Side-chain changes in a minibinder against HisH

The target is the imidazole glycerol phosphate synthase subunit HisH from Clostridia.

Target sequence: MIFIVDYGMGNLGSVAKALDYLGFSNRITQDPEQVASAERLILPGVGAMEYAVRQLERLGLDQAIRSYLSTGRPFLGICLGMQLMFESSEEGNARGLGLLPGVVRRFPAQPGLKVPHMGWNRLENSRLPILPEGGSFYFVHSYYADPADPALVAARSTHGIPFAAAVQTGPILLTQFHPEKSGDAGLELLSRWAGQTDGGCPWDSETTGGAAR

Starting binder sequence: QEYYYLSDEEDALFYEAFIEFDEYVDDINPSEELEELEIFEDEDGNLRVRLYFTTNGKEYEVEAVR

Co-folded model of the target and the binder:
Amino acid sequence: MIFIVDYGMGNLGSVAKALDYLGFSNRITQDPEQVASAERLILPGVGAMEYAVRQLERLGLDQAIRSYLSTGRPFLGICLGMQLMFESSEEGNARGLGLLPGVVRRFPAQPGLKVPHMGWNRLENSRLPILPEGGSFYFVHSYYADPADPALVAARSTHGIPFAAAVQTGPILLTQFHPEKSGDAGLELLSRWAGQTDGGCPWDSETTGGAAR
Amino acid sequence: QEYYYLSDEEDALFYEAFIEFDEYVDDINPSEELEELEIFEDEDGNLRVRLYFTTNGKEYEVEAVR
Repeated sequence: MIFIVDYGMGNLGSVAKALDYLGFSNRITQDPEQVASAERLILPGVGAMEYAVRQLERLGLDQAIRSYLSTGRPFLGICLGMQLMFESSEEGNARGLGLLPGVVRRFPAQPGLKVPHMGWNRLENSRLPILPEGGSFYFVHSYYADPADPALVAARSTHGIPFAAAVQTGPILLTQFHPEKSGDAGLELLSRWAGQTDGGCPWDSETTGGAAR
Repeated sequence: QEYYYLSDEEDALFYEAFIEFDEYVDDINPSEELEELEIFEDEDGNLRVRLYFTTNGKEYEVEAVR
């Protein structure tokens, strides 16, 4: 059973529909006990970090997510769900969950650079099979995570500047893009994350070839 | 279609409209059909963000206002 965290922000239906299509049992929940005891957990979201943190705290989901992560079970953060994992954001000078070192920054004002970054873009410098080099995914965001530890970055994209399109550490996979909105490539990512493929963990570091986590 | 760089207020309003847009699309890959973003003040001075999109061959718009 995959649980999808509902803190009132984002279209959770697209994530649930993608998992239904792939044949994975899933449930949208605001219940902290279900979150803390999940076999796999998805933290989705769009919008402002400050409001999201307040909603998570109001529902006790911030502590439930921390309890879940202590189990070492698989975790997927999508868009705002990725950004929430970091320490802070330039958006409203908001505090994040502080689970990973780094800050969330706004894309710079440059001639011809549209913000929000909205549309299809390619992954670069991927270190994981689940994140295909040159694969095209859908992005919609005005802010991006800037991890303090470059080893966290699992793939990059470029929109005026290079930024972390994905982060991975242990059982945690974070994508700035929306796999639930990224067609066949996104469905393949979700399928590999939700289940075993070909002999290994598809988000492992490139040095461990799917045998390690 | 043109250059845009949203202020914090415009960005927040964009996400409100984007959430509504996403609810219209019942398809796994709806983002290919998002065509245009507009930002303007209406006649009463309210800030509006409007998204134009096509899904399943039909044209739609959604907007958020402050």

All structures here are computed, and every effect on binding is a prediction that no experiment has tested.

Problem: The starting binder is our template, the best design so far. What happens when p.Ile28Ala shortens a side chain in one of its loops?

Solution: Predicted affinity is essentially unchanged, and the template stays. Alanine touches the target's Tyr21 as isoleucine does, which suggests that the extra carbons add little here.

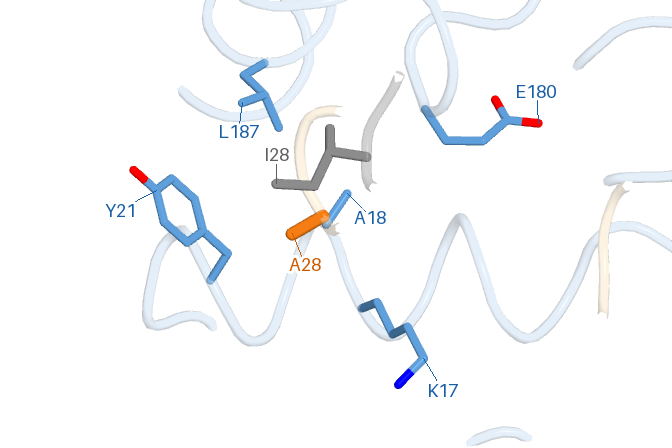
The p.Ile28Ala change, with the old side chain in gray, the new one in orange and target residues, including Lys17 and Tyr21, in blue. Here and below, any dashes link polar atoms that lie close in one sampled model; the text follows the consensus of the predictions, so the two can differ.

Problem: In the binder's first helix, p.Tyr15Phe removes a ring hydroxyl. How does the design respond?

Solution: Predicted affinity increases greatly, and this variant becomes the template. Tyrosine lies against target Val46 and Gly47 and hydrogen-bonds to the backbone of Ser142. Phenylalanine keeps Val46 and meets target Pro116, Val140 and His141, a largely nonpolar patch that probably suits a ring with no hydroxyl to bury. Elsewhere, binder Asp11 gains a salt bridge to target Arg106, while binder Asp8 loses its hydrogen bond to target Tyr143.

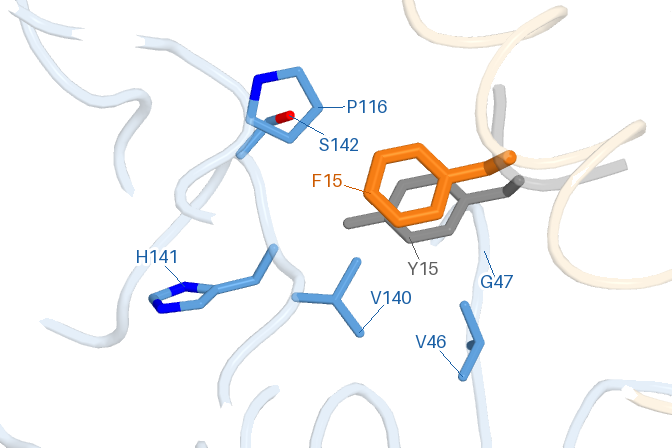
The p.Tyr15Phe change among target Val46, Pro116, Val140, His141 and Ser142.

Problem: What follows when p.Asp8Trp puts a large aromatic group in place of an acid in the same helix?

Solution: The change is predicted to weaken binding severely and is dropped. Aspartate forms a salt bridge with target Arg106, which neutral tryptophan cannot do. The variant cannot be placed reliably on the target, so its contacts are unknown; lost charge and added bulk are both plausible causes.

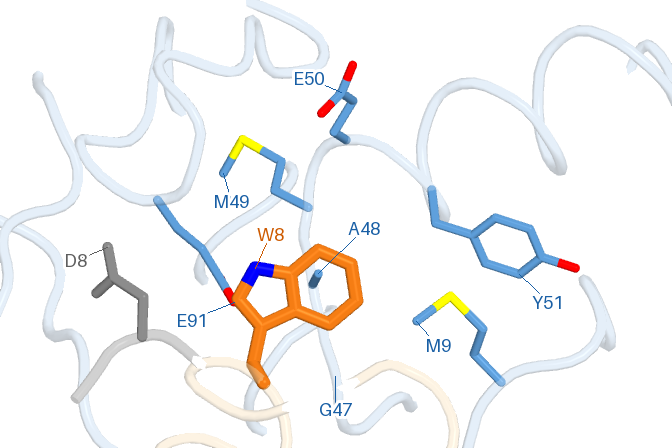
The p.Asp8Trp variant laid onto the template's pose, with target residues including Met9, Met49, Tyr51 and Glu91.

Problem: Back in the binder's loop, what does the added bulk of p.Ile28Trp do?

Solution: Predicted affinity decreases, so isoleucine stays. In this template it rests against target Lys17 and Tyr21, whereas tryptophan keeps Lys17 but leaves Tyr21 for Ala18 and Leu187. The neighboring binder Asn29 loses hydrogen bonds to the backbone of target Lys181 and Ser182. Since alanine is tolerated, the likely trouble is a ring large enough to disturb the loop.

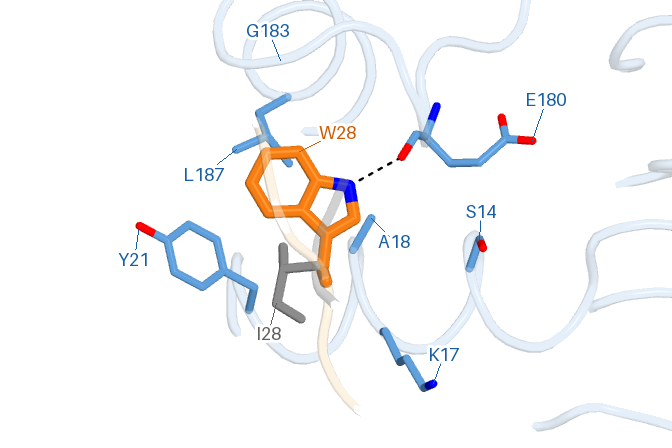
The p.Ile28Trp change beside target Lys17, Ala18, Tyr21 and Leu187.

Problem: In the binder's N-terminal loop, p.Tyr5Ile trades a ring for a branched chain. Which way does the prediction move?

Solution: Predicted affinity decreases sharply, and the template stands. Tyrosine spreads across target Arg106, Pro108, Ala109 and Val115 and hydrogen-bonds to the backbone of Phe107. Isoleucine retains only Ala109, and binder Leu6 loses its backbone pairing with target Val115. Tyrosine's reach and hydroxyl appear to hold this stretch in place.

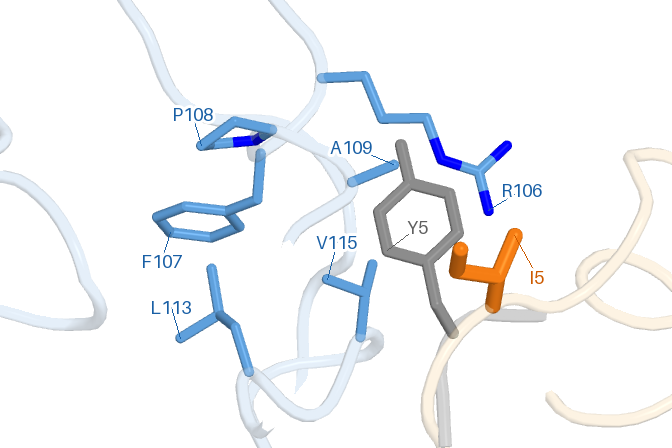
The p.Tyr5Ile change with target Arg106, Phe107, Pro108, Ala109 and Val115.

Problem: The change p.Asp22Asn, in the binder's first helix, keeps the shape and removes the charge. What is the result?

Solution: It is predicted to diminish binding greatly and is set aside. The salt bridge to target Lys181 becomes an ordinary hydrogen bond, and binder Asn29 also loses its hold on that lysine. With side chains so alike in size, the negative charge is probably what matters.

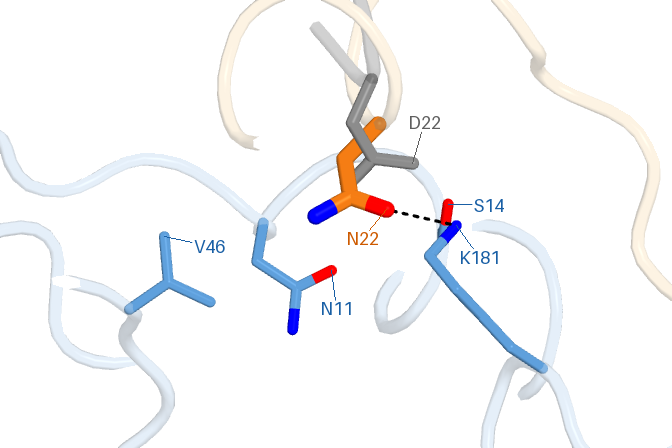
The p.Asp22Asn change near target Asn11, Ser14 and Lys181.

Problem: How does the design fare when p.Asn29Pro restricts the backbone of a binder loop?

Solution: Predicted affinity decreases, and asparagine remains. It hydrogen-bonds to the backbone of target Lys181, Ser182 and Gly183. Proline still touches target Gly183 and Leu187 but has no hydrogen-bond donor. Contacts around binder Ser31 and Glu32 also rearrange, apparently without making up the loss.

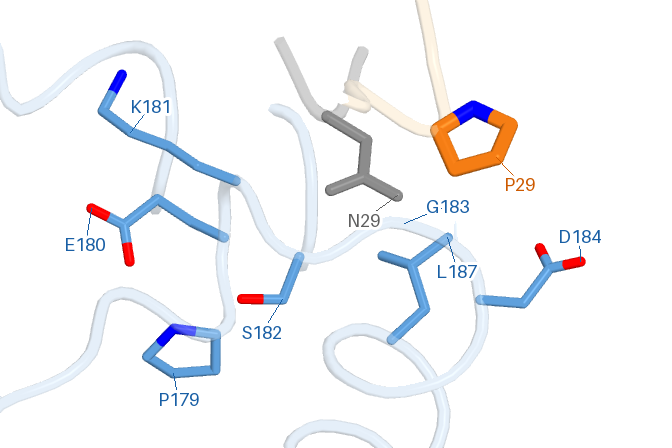
The p.Asn29Pro change beside the target segment from Pro179 to Asp184, and Leu187.

Problem: What should we expect from p.Asp11Thr, which puts a neutral, branched residue in the binder's first helix?

Solution: This is predicted to weaken binding, so it is not kept. Although aspartate sits near the like-charged target Glu91, it forms a salt bridge with Arg106 and a hydrogen bond with Ser142. Threonine only grazes Ser142, and binder Phe15 loses contact with target Pro116 and His141. These losses seem to outweigh any relief from repulsion.

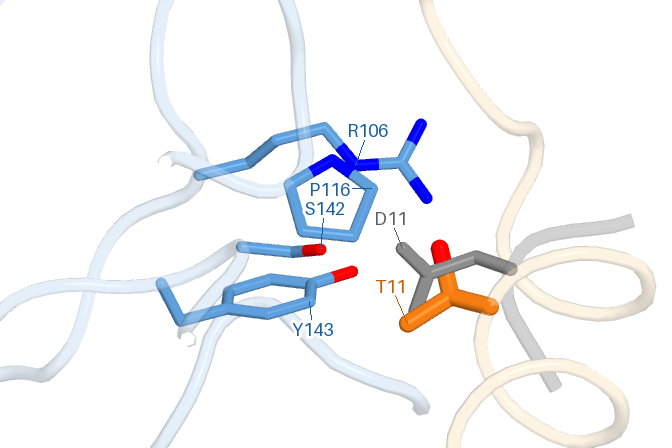
The p.Asp11Thr change with target Arg106, Pro116, Ser142 and Tyr143.

Problem: One helical turn along, p.Phe15Thr brings in a small polar side chain. What does this round give?

Solution: Predicted affinity decreases, and phenylalanine stays. Of the ring's target partners, Val46, Pro116, Val140 and His141, threonine reaches only Val46. Taken with the tyrosine comparison, this suggests a preference for a side chain that is both large and nonpolar.

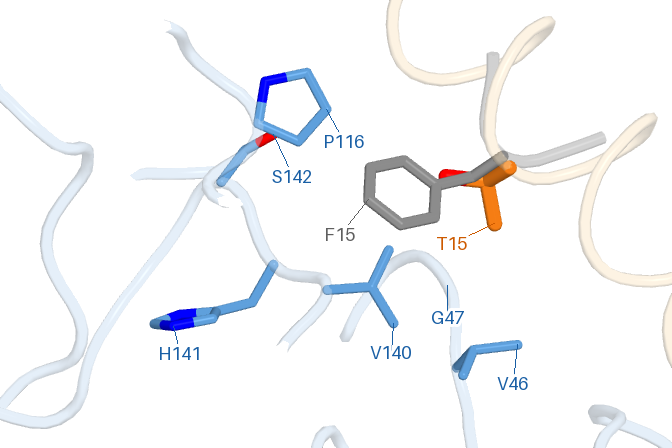
The p.Phe15Thr change among target Val46, Pro116, Val140 and His141.

Problem: Suppose p.Glu32Pro replaces a flexible acid in a binder loop with a rigid ring. What then?

Solution: The change is predicted to boost binding and joins the template. Glutamate's salt bridge to target Lys181 disappears, but proline keeps the backbone hydrogen bond to target Tyr138 and also nestles against that residue. Binder Ser31 gains a hydrogen bond to the backbone of target Lys181. The new contacts, perhaps helped by a stiffer loop, seem to more than repay the lost charge pair.

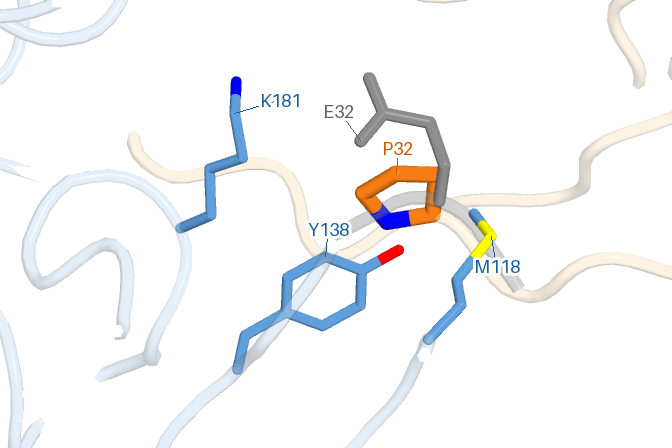
The p.Glu32Pro change with target Met118, Tyr138 and Lys181.

Problem: What is the effect of p.Tyr4Leu, an aromatic-to-aliphatic swap in the binder's N-terminal loop?

Solution: It is predicted to weaken binding greatly, so tyrosine is retained. Tyrosine lies along target Lys114, Val115 and Pro116, pairing backbone to backbone with Val115 and hydrogen-bonding to the backbone of Pro116. Leucine merely brushes target Leu113 through Val115. The binder shifts, and its Gln1 and Tyr3 lose contacts too, suggesting that Tyr4 anchors the segment.

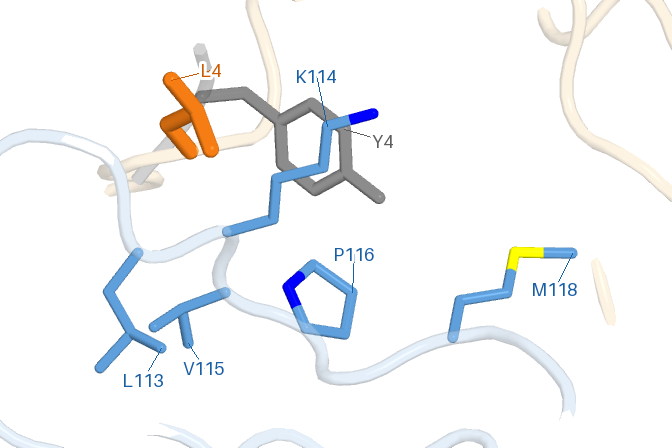
The p.Tyr4Leu change along target Leu113, Lys114, Val115 and Pro116.

Problem: At the very tip of the binder, p.Gln1Ser shortens a polar side chain. How does it compare?

Solution: Predicted affinity holds about level, and the template is unchanged. Glutamine touches target Lys114 and hydrogen-bonds to it through its own backbone, while serine makes no lasting contact. Those interactions probably contribute little, as is common at a mobile chain end.

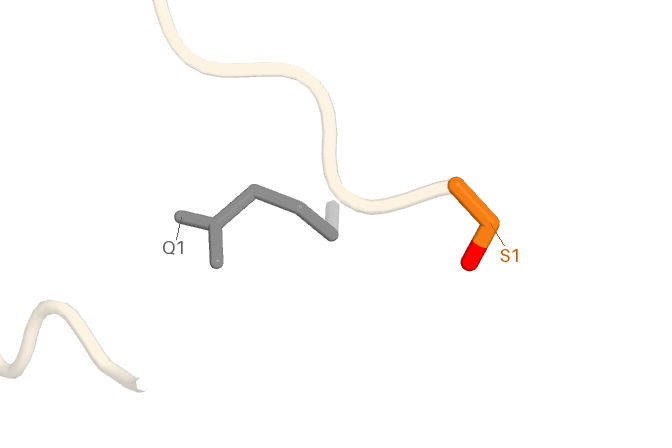
The p.Gln1Ser change, with the old binder laid onto the new pose and no target residue close enough to draw.

Problem: In the binder's second strand, p.Phe53Leu substitutes a smaller hydrophobic residue. What is your expectation?

Solution: The change is predicted to strengthen binding and is carried forward. Phenylalanine rests on target Met118, which leucine hardly reaches, and binder Gln1 and Asp22 lose interactions with target Lys114 and Asn11, respectively. The contacts do not explain this gain.

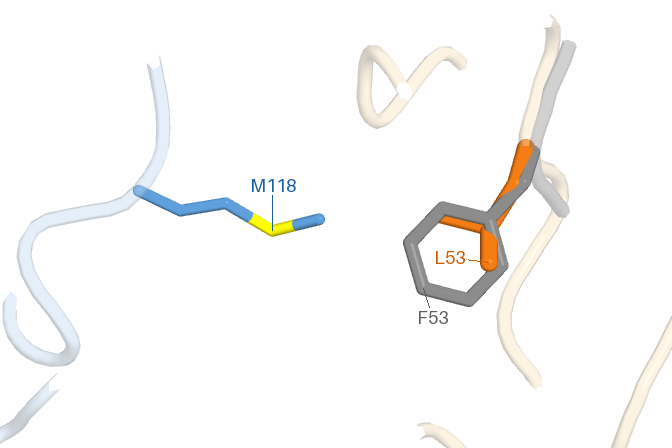
The p.Phe53Leu change beside target Met118.

Problem: What happens when p.Phe14Asn exchanges a ring for a small amide in the binder's first helix?

Solution: Predicted affinity decreases steeply, and the template stays. Phenylalanine covers target Pro116 and Met118, whereas asparagine makes only a glancing contact with Glu91. Binder Tyr5, Phe18 and Asp22 also lose interactions, so the ring's hydrophobic contact may steady the wider interface.

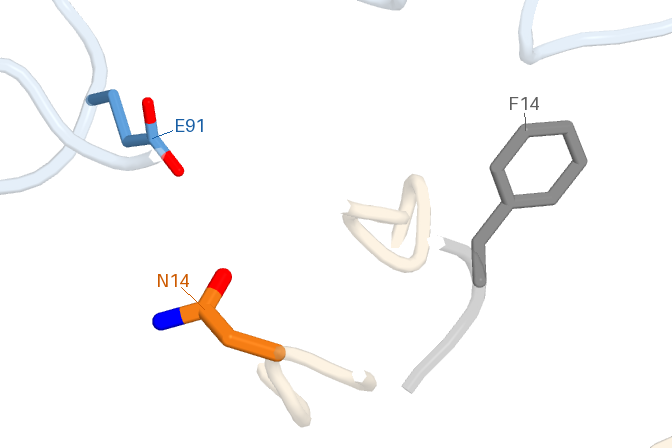
The p.Phe14Asn change near target Glu91, with the old binder laid onto the new pose.

Problem: The change p.Glu2Lys reverses a charge in the binder's N-terminal loop. How does the prediction respond?

Solution: Predicted binding is much the same, and glutamate stays. Either side chain only skims target Lys114, probably too loosely for its charge to matter.

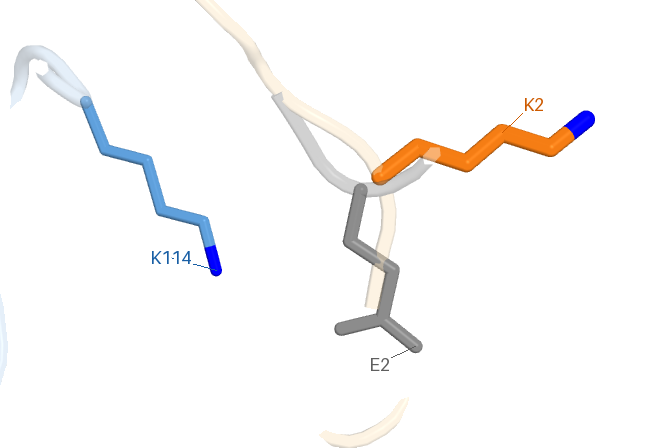
The p.Glu2Lys change near target Lys114.

Problem: What comes of p.Asp11Tyr, which replaces an acid with a polar aromatic residue in the binder's first helix?

Solution: It is predicted to diminish binding and is not adopted. Aspartate hydrogen-bonds to target Ser142; tyrosine bonds to that residue's backbone and leans on it and Tyr143. Despite further contacts gained elsewhere, binder Phe15 loses target Pro116 and His141, just as with threonine at position 11. Aspartate may therefore help to keep that ring seated.

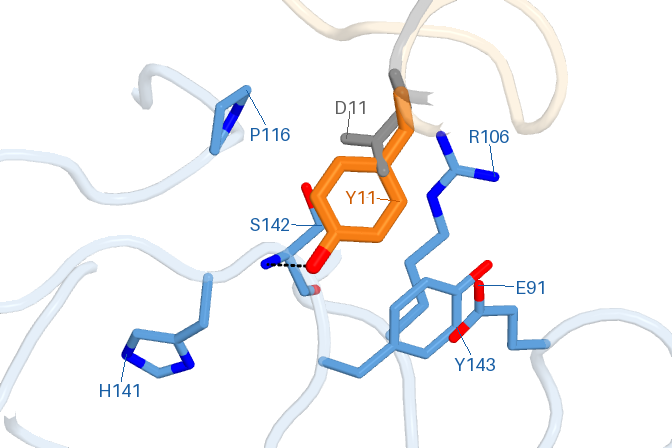
The p.Asp11Tyr change with target Glu91, Arg106, Ser142 and Tyr143.

The best design overall carries p.Tyr15Phe/p.Glu32Pro/p.Phe53Leu, and its predicted affinity is far above that of the starting binder.

Final binder sequence: QEYYYLSDEEDALFFEAFIEFDEYVDDINPSPELEELEIFEDEDGNLRVRLYLTTNGKEYEVEAVR

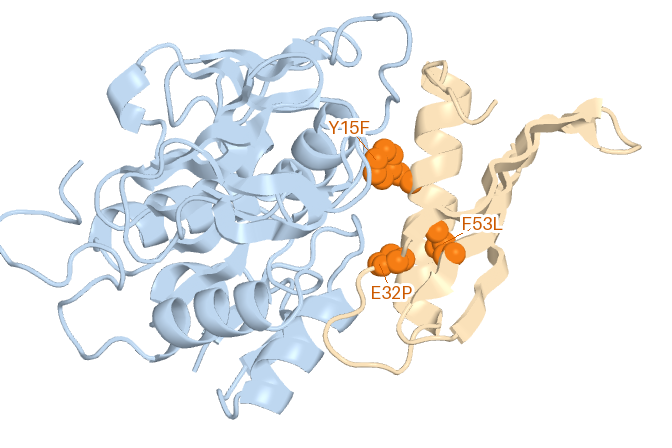
The whole final complex, with the target in pale blue, the binder in pale orange and the side chains that differ from the start as orange spheres.

What, then, does this target want? The predictions favor tyrosines at binder positions 4 and 5, lying along the target stretch from Arg106 to Pro116, and phenylalanines at binder positions 14 and 15, covering target Pro116, Met118 and Val140. Around these rings they favor aspartates at binder positions 8, 11 and 22, facing target Arg106, Ser142 and Lys181, respectively. They also favor binder Asn29 for hydrogen bonds to the target backbone around Ser182, binder Pro32 against target Tyr138 and, for reasons the contacts leave open, leucine at binder position 53.

The predictions argue most strongly against giving up the binder's rings at positions 4, 5 and 14, losing its acids at 8 and 22, or having a hydroxyl on the ring at 15. They also disfavor threonine at 11 or 15, tyrosine at 11, tryptophan at 28 and proline at 29. Serine at 1, lysine at 2 and alanine at 28 make little predicted difference.